A phenylalanine on a β-strand lay in the middle of the site, with the end of a helix to one side and further strands and loops to the other. It belonged to the target, 50S ribosomal protein L9 from an uncultured Oscillibacter sp., of which the sequence used may be a single domain.

Target sequence: MEATADALNAKKNADAAASYKIEQEKAAARELKKVLESSPVKIFARAGTGGKLFGSVTTKEISEALKAQHNIDLPKNQLSLDEPIKGFGTFEAKAKLYSEITGTVFVQVFEEK

Starting 70-residue minibinder: SEEEEAEAEAEEAIREVALEILRKRGSMSKEEMVTEFLRRAFSIMKKKGARTAKTSKSVVKYYDEILEAQ

Co-folded model of the target and the binder:
Amino acid sequence: MEATADALNAKKNADAAASYKIEQEKAAARELKKVLESSPVKIFARAGTGGKLFGSVTTKEISEALKAQHNIDLPKNQLSLDEPIKGFGTFEAKAKLYSEITGTVFVQVFEEK
Amino acid sequence: SEEEEAEAEAEEAIREVALEILRKRGSMSKEEMVTEFLRRAFSIMKKKGARTAKTSKSVVKYYDEILEAQ
């Protein structure tokens, strides 16, 4: 009976700790979303033939720009593009910040002189 | 040209959004103001077919003005 009661108390404490950790991770993701969506990234690229980019802007480049310009650590595998960025102008990337929390990365592509 | 007209319309609409947000600055944090501005400005440029380097530079200008308010 004592061993059974101790086991139930230990599980109760472990479940409470896990729930608290999840809530802290969600709160952190919501704060990151606010910072991310107020932090547009600028990417300078060379023009190819016809005024388009020589290649395309990748999620790796967006990830690196976020770190360099805003000190935001967001790995490229958490970023996605609905379509390739092959021109100058303004574009949006999606960021997976937590299970059901996504953010928008505002991306501006300028011609490198 | 049609492209130049779309850019001009987009730049005017972006300016109007920035002014509207600046009129509300006492009721919003700067973070909230620039987020709303970016969302509306990027949407304007997409809808008008005016996602260009020129309109992007206009967004940078107003983004900075909103941050510098007060």

All structures and outcomes described here came from computation, and none was measured in an experiment.

In the starting model, the binder's second helix laid Leu38, Arg39 and Phe42 against that phenylalanine, target Phe106, and Met45 against target Thr90. The third helix placed Ser56 and Lys57 on target Phe110, Val60 on target Lys42, and Tyr63 on target Pro40. Each mutant carried one replacement in the binder and was compared with the running best, initially the starting design.

The replacement p.Phe42Ser, in the second helix, was strongly disfavored by the calculation. The phenylalanine had nestled among target Thr90, Phe91, Phe106 and Val107, whereas serine only grazed Thr90 and Glu92. Contacts shifted elsewhere too, and binder Ser56 lost its backbone hydrogen bond to target Gln108. A small polar side chain probably could not cover the surface that the ring had buried.

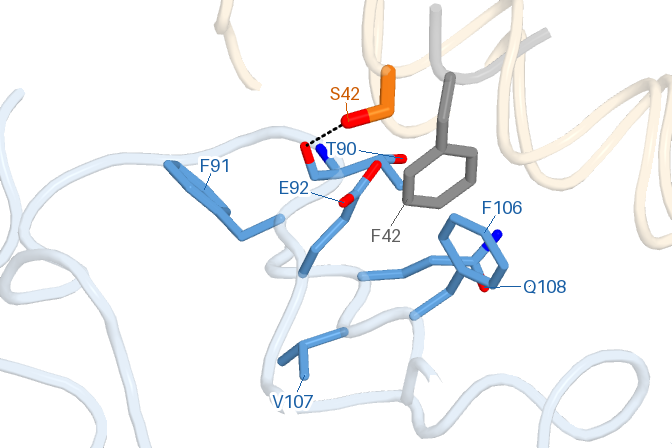
The p.Phe42Ser replacement, with the old side chain in gray, the new one in orange, and target residues including Thr90, Phe91, Phe106 and Val107 in blue. Each close-up shows one of several predicted models, with close polar atoms joined by dashes; a bond that most other predictions lack is treated as absent in the text.

In the third helix, p.Ser56Ala was predicted to bind much more weakly. Serine had made a backbone hydrogen bond to target Gln108 and rested against Phe110, but the mutant could not be placed reliably on the target. Alanine retains the backbone groups, so the original contacts did not readily explain so large an effect.

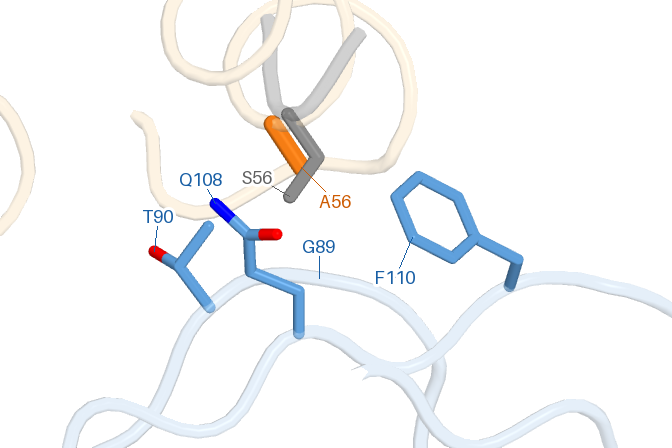
The p.Ser56Ala replacement beside target Gly89, Thr90, Gln108 and Phe110.

Reversing a charge in the second helix with p.Arg39Glu gave a mutant far inferior by the score. Arginine had formed a salt bridge with target Glu37 and leaned on Phe106, although it also lay near the like charge of target Lys33. With glutamate, no dependable binding arrangement emerged. Repulsion from Glu37 plausibly outweighed any attraction to Lys33.

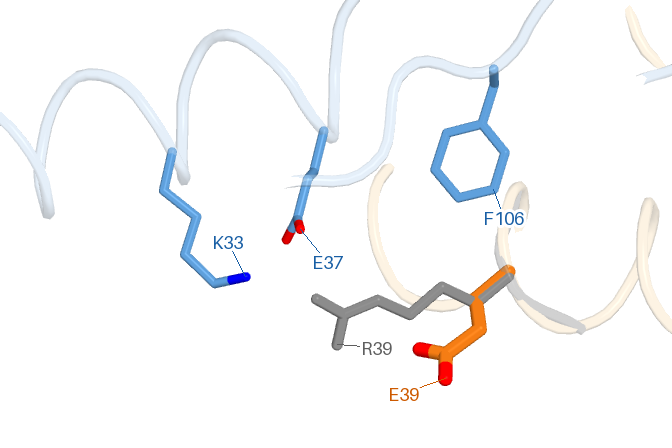
The p.Arg39Glu mutant laid onto the earlier design's pose, with target Lys33, Glu37 and Phe106.

Another charge reversal, p.Lys57Glu in the third helix, was neither favored nor disfavored by the calculation. Glutamate lay against target Phe110 as lysine had, and binder Thr35 gained a hydrogen bond to the backbone of target Glu37. The sign of the charge seemed unimportant here, and Lys57 was retained.

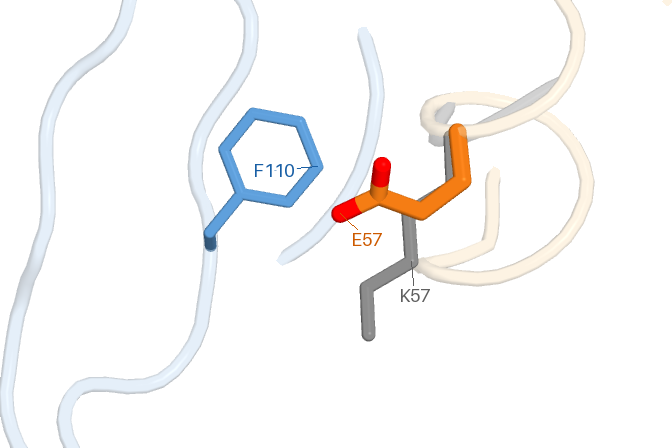
The p.Lys57Glu replacement next to target Phe110.

Further along that helix, p.Tyr63Gln was inferior by the score. Glutamine preserved the contact with target Pro40 but lacked tyrosine's hydrogen bond to the backbone of target Ser38. Binder Phe42 also lost touch with target Val107, so the cost could not be assigned to the missing bond alone.

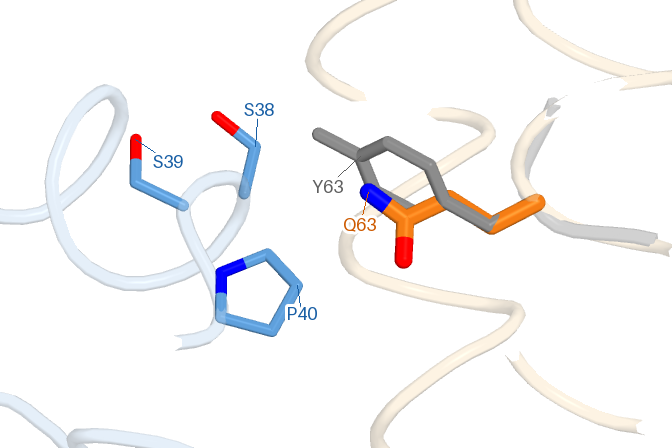
The p.Tyr63Gln replacement with target Ser38, Ser39 and Pro40.

The mutant p.Leu38Pro was predicted to bind far more weakly. From the second helix, leucine had reached target Ser38, Pro40 and Phe106, while the proline mutant had no trustworthy placement. Proline offers less nonpolar reach and lacks the amide hydrogen that a helix uses, so both packing and helix geometry may have suffered.

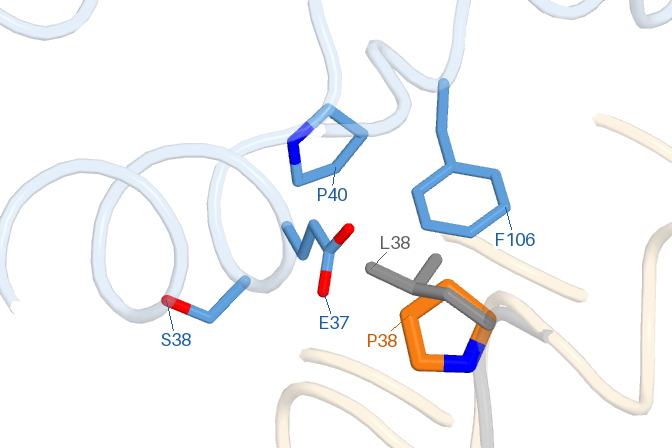
The p.Leu38Pro mutant superimposed on the earlier design's pose, near target Glu37, Ser38, Pro40 and Phe106.

At the start of the third helix, p.Ala53Met was favored by the calculation. Alanine had only brushed target Gly89 and Phe110, whereas methionine settled against Phe88, Phe110 and Glu111. Its flexible, nonpolar side chain probably covered aromatic surface beyond the reach of a methyl group. This mutant became the running best.

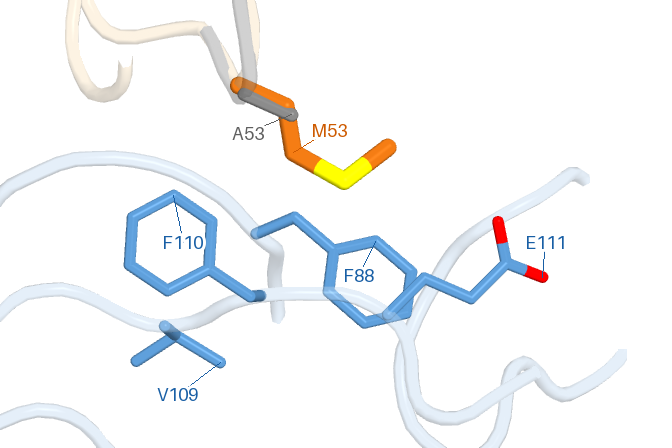
The p.Ala53Met replacement among target Phe88, Val109, Phe110 and Glu111.

Made on that background, p.Met45Asn proved far inferior by the score. Methionine in the second helix had rested on target Thr90, and with asparagine the model of the complex became uncertain. A shorter, polar amide was presumably a poor substitute for nonpolar packing, and asparagine also tends to destabilize helices.

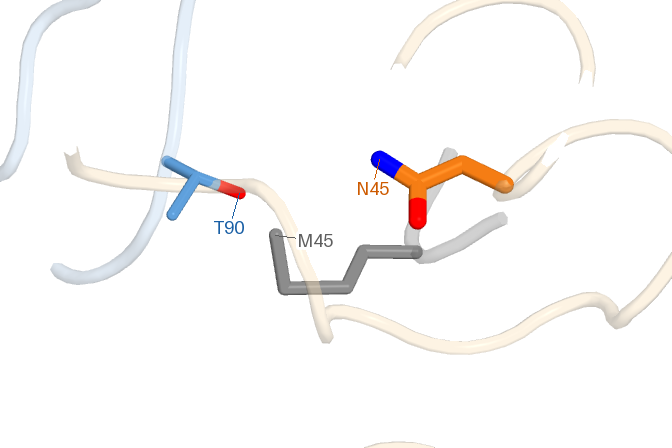
The p.Met45Asn mutant laid onto the earlier design's pose beside target Thr90.

With p.Met53Pro, predicted binding was about unchanged. Proline kept the contact with target Phe88 while giving up Phe110 and Glu111, which suggested that Phe88 was the partner that mattered. The first turn of a helix also accommodates proline more easily than its middle. Met53 stayed in the running best.

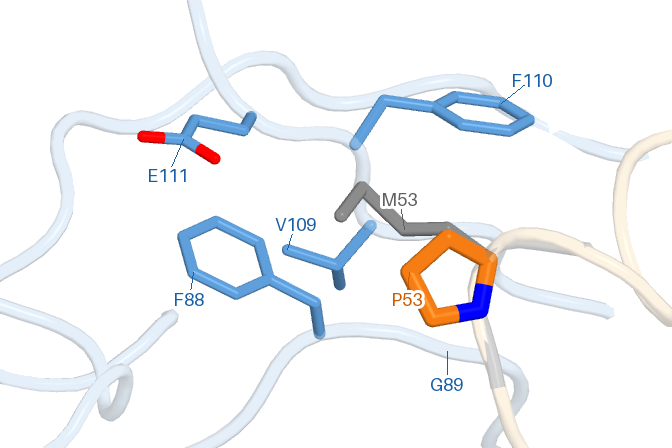
The p.Met53Pro replacement with target Phe88, Gly89, Phe110 and Glu111.

The replacement p.Tyr63Lys came out level with the running best by the score. Lysine lay on target Pro40 without the hydrogen bond to Ser38, and binder Thr35 gained one to the backbone of target Glu37. Tyrosine was retained, but its bond appeared dispensable, at least with Met53 present. The local contacts did not explain why lysine fared differently from glutamine.

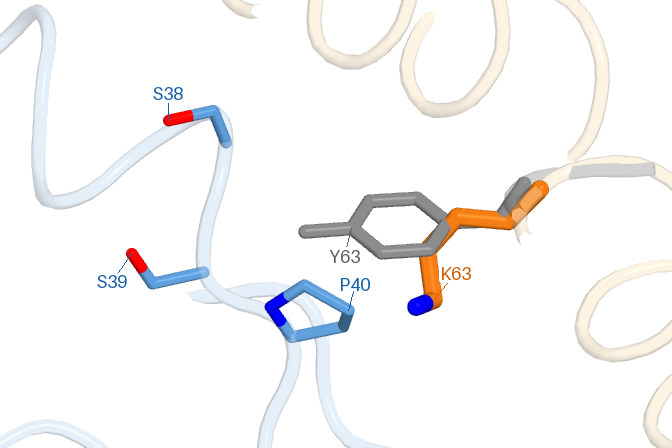
The p.Tyr63Lys replacement alongside target Ser38, Ser39 and Pro40.

Introducing an acid with p.Ser56Asp was disfavored by the calculation. In the running best, serine made a further hydrogen bond to target Gln108 in addition to the backbone one. Aspartate kept the backbone bond and the Phe110 contact and added packing against target Gly89, but lost that further bond. A carboxylate, which cannot donate a hydrogen bond and is costly to bury, probably suited the spot less well.

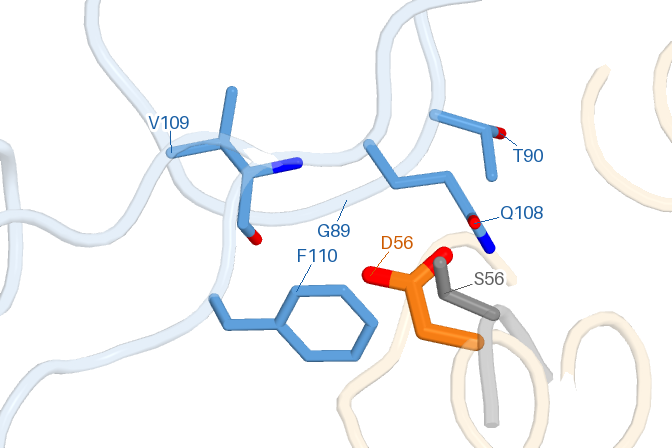
The p.Ser56Asp replacement amid target Gly89, Thr90, Gln108 and Phe110.

For p.Met53Tyr, the prediction was much weaker binding. Tyrosine still touched target Phe110 and Glu111 but no longer Phe88, and a new contact between binder Val60 and target Phe110 did not compensate. Methionine and proline had both engaged Phe88, so the bulky, rigid ring may have been unable to fit against it.

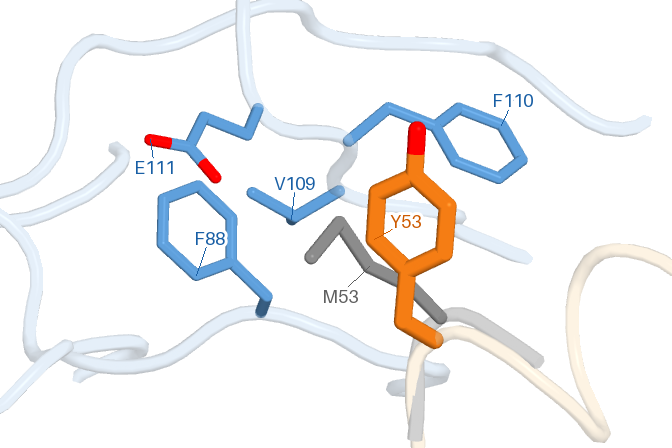
The p.Met53Tyr replacement near target Phe88, Val109, Phe110 and Glu111.

Back in the second helix, p.Leu38Arg was heavily disfavored by the calculation. Leucine's packing against target Ser38, Pro40 and Phe106 gave way to a complex that could not be modelled with confidence. Arginine is comfortable in helices, so this result and the proline one together pointed to a need for a well-fitting nonpolar side chain.

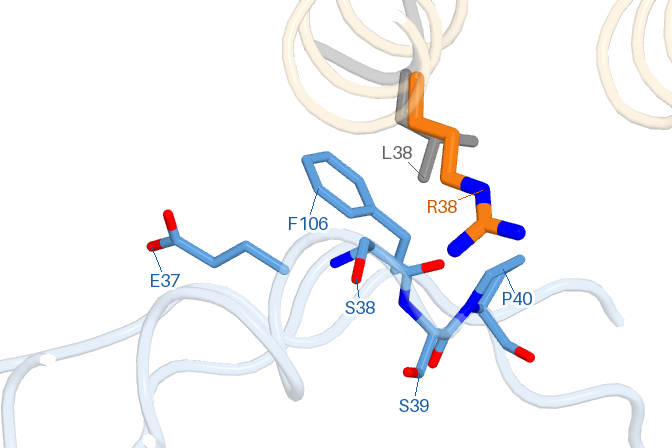
The p.Leu38Arg mutant overlaid on the earlier design's pose, with target Glu37, Ser38, Pro40 and Phe106.

In the loop between the second and third helices, p.Arg51Gln was superior by the score. Arginine had made only glancing contact with target Glu83 and the stretch from Phe88 to Phe91. Glutamine formed a hydrogen bond to the backbone of target Thr90, its shorter, neutral side chain apparently matching the distance better. Gln51 joined Met53 in the running best.

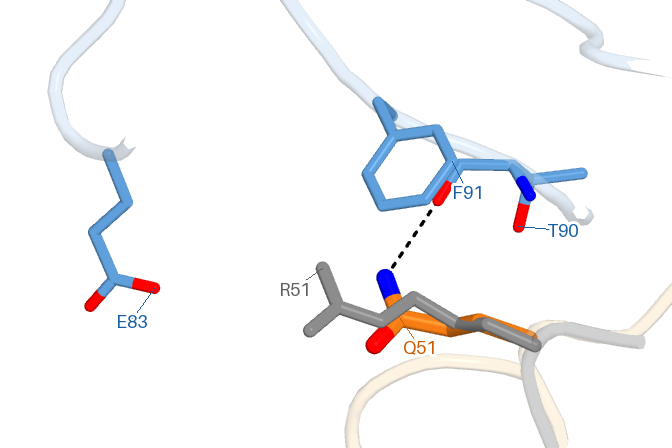
The p.Arg51Gln replacement with target Glu83, Thr90 and Phe91.

Repeated on this new background, p.Ser56Ala was predicted to bind more weakly. This time the complex could be modelled, and alanine kept the backbone bond to target Gln108 and the contact with Phe110. The additional hydrogen bond to Gln108 disappeared, as it had with aspartate, implicating the serine hydroxyl. Gln51 and Met53 may have cushioned a loss that had been severe in the starting design.

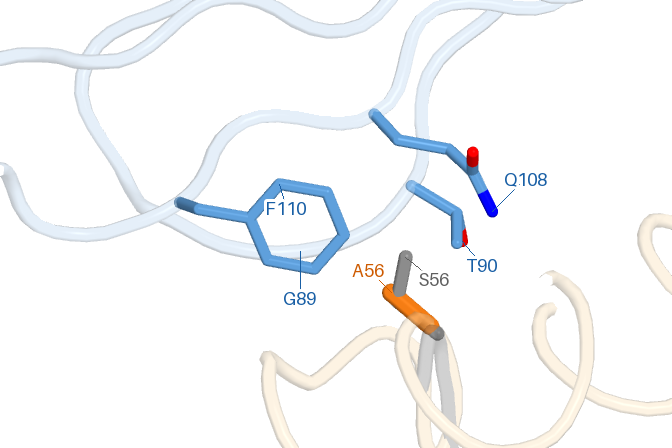
The p.Ser56Ala replacement facing target Gly89, Thr90, Gln108 and Phe110.

In the first helix, p.Leu19Glu made no appreciable difference to the score. Neither leucine nor glutamate had a lasting contact with the target, which probably explained the tolerance of so different a side chain. The replacement was not carried forward.

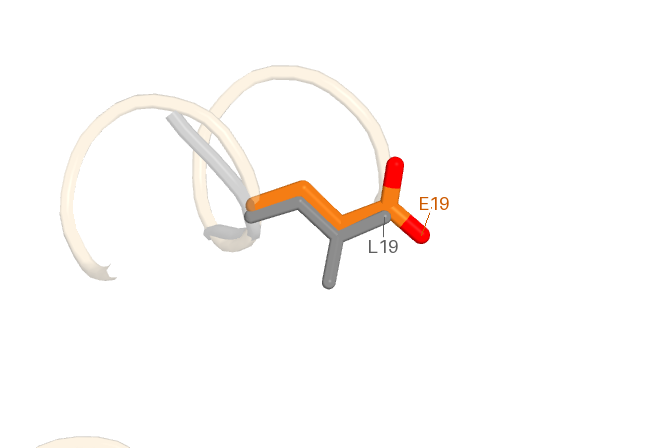
The p.Leu19Glu replacement, with no target residue close enough to be drawn.

The loop mutant p.Thr52Ser was inferior by the score. Threonine had only skimmed target Gly89, and serine made no persistent contact. Although binder Gln51 gained a hydrogen bond to target Thr90, Met53 came away from target Phe88 and Ser56 lost its additional bond to target Gln108. The branched threonine may have held the loop in a shape that positioned its neighbors.

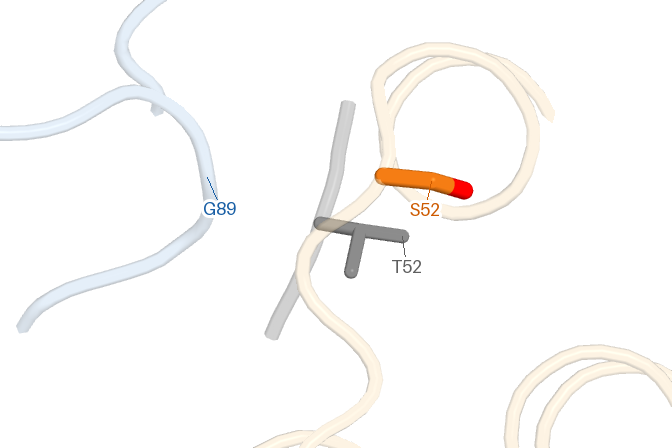
The p.Thr52Ser replacement beside target Gly89.

Near the start of the second helix, p.Glu31Lys was predicted to bind about as tightly as the running best. Lysine still lay against target Lys34 and also reached Ser38, while binder Lys57 lost contact with target Phe110. Glutamate had formed no salt bridge with Lys34, which may be why reversing the charge mattered little. Glu31 was kept.

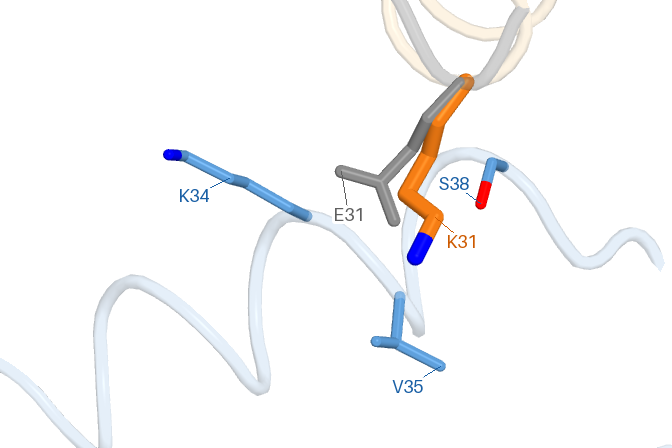
The p.Glu31Lys replacement with target Lys34, Val35 and Ser38.

The best design overall combined p.Ala53Met and p.Arg51Gln. It was far superior to the starting design by the score, and its interface was predicted with confidence.

Final sequence: SEEEEAEAEAEEAIREVALEILRKRGSMSKEEMVTEFLRRAFSIMKKKGAQTMKTSKSVVKYYDEILEAQ

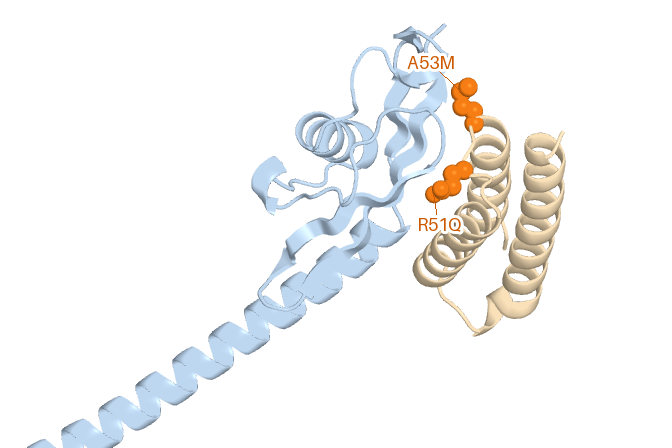
The whole final complex, with the target in pale blue, the binder in pale orange, and the side chains that differ from the start as orange spheres.

The predictions favored a binder that covered target Phe106 and its surroundings with nonpolar side chains: leucine at binder position 38, phenylalanine at 42, and methionine at 45 over target Thr90. Beside them, arginine at 39 paired with target Glu37. Toward the target's Phe88 loop, they favored a residue at 53 that touched that ring, either methionine or proline, along with glutamine at 51 for the backbone of target Thr90, threonine at 52, and serine at 56 for target Gln108. Binder positions 19, 31 and 57 tolerated the charge changes tried, and 63 accepted lysine, though glutamine was disfavored on an earlier background. The choices to avoid, by these calculations, were small polar residues at 42 or 45, proline or arginine at 38, an acid at 39, tyrosine at 53, serine at 52, and loss of the hydroxyl at 56.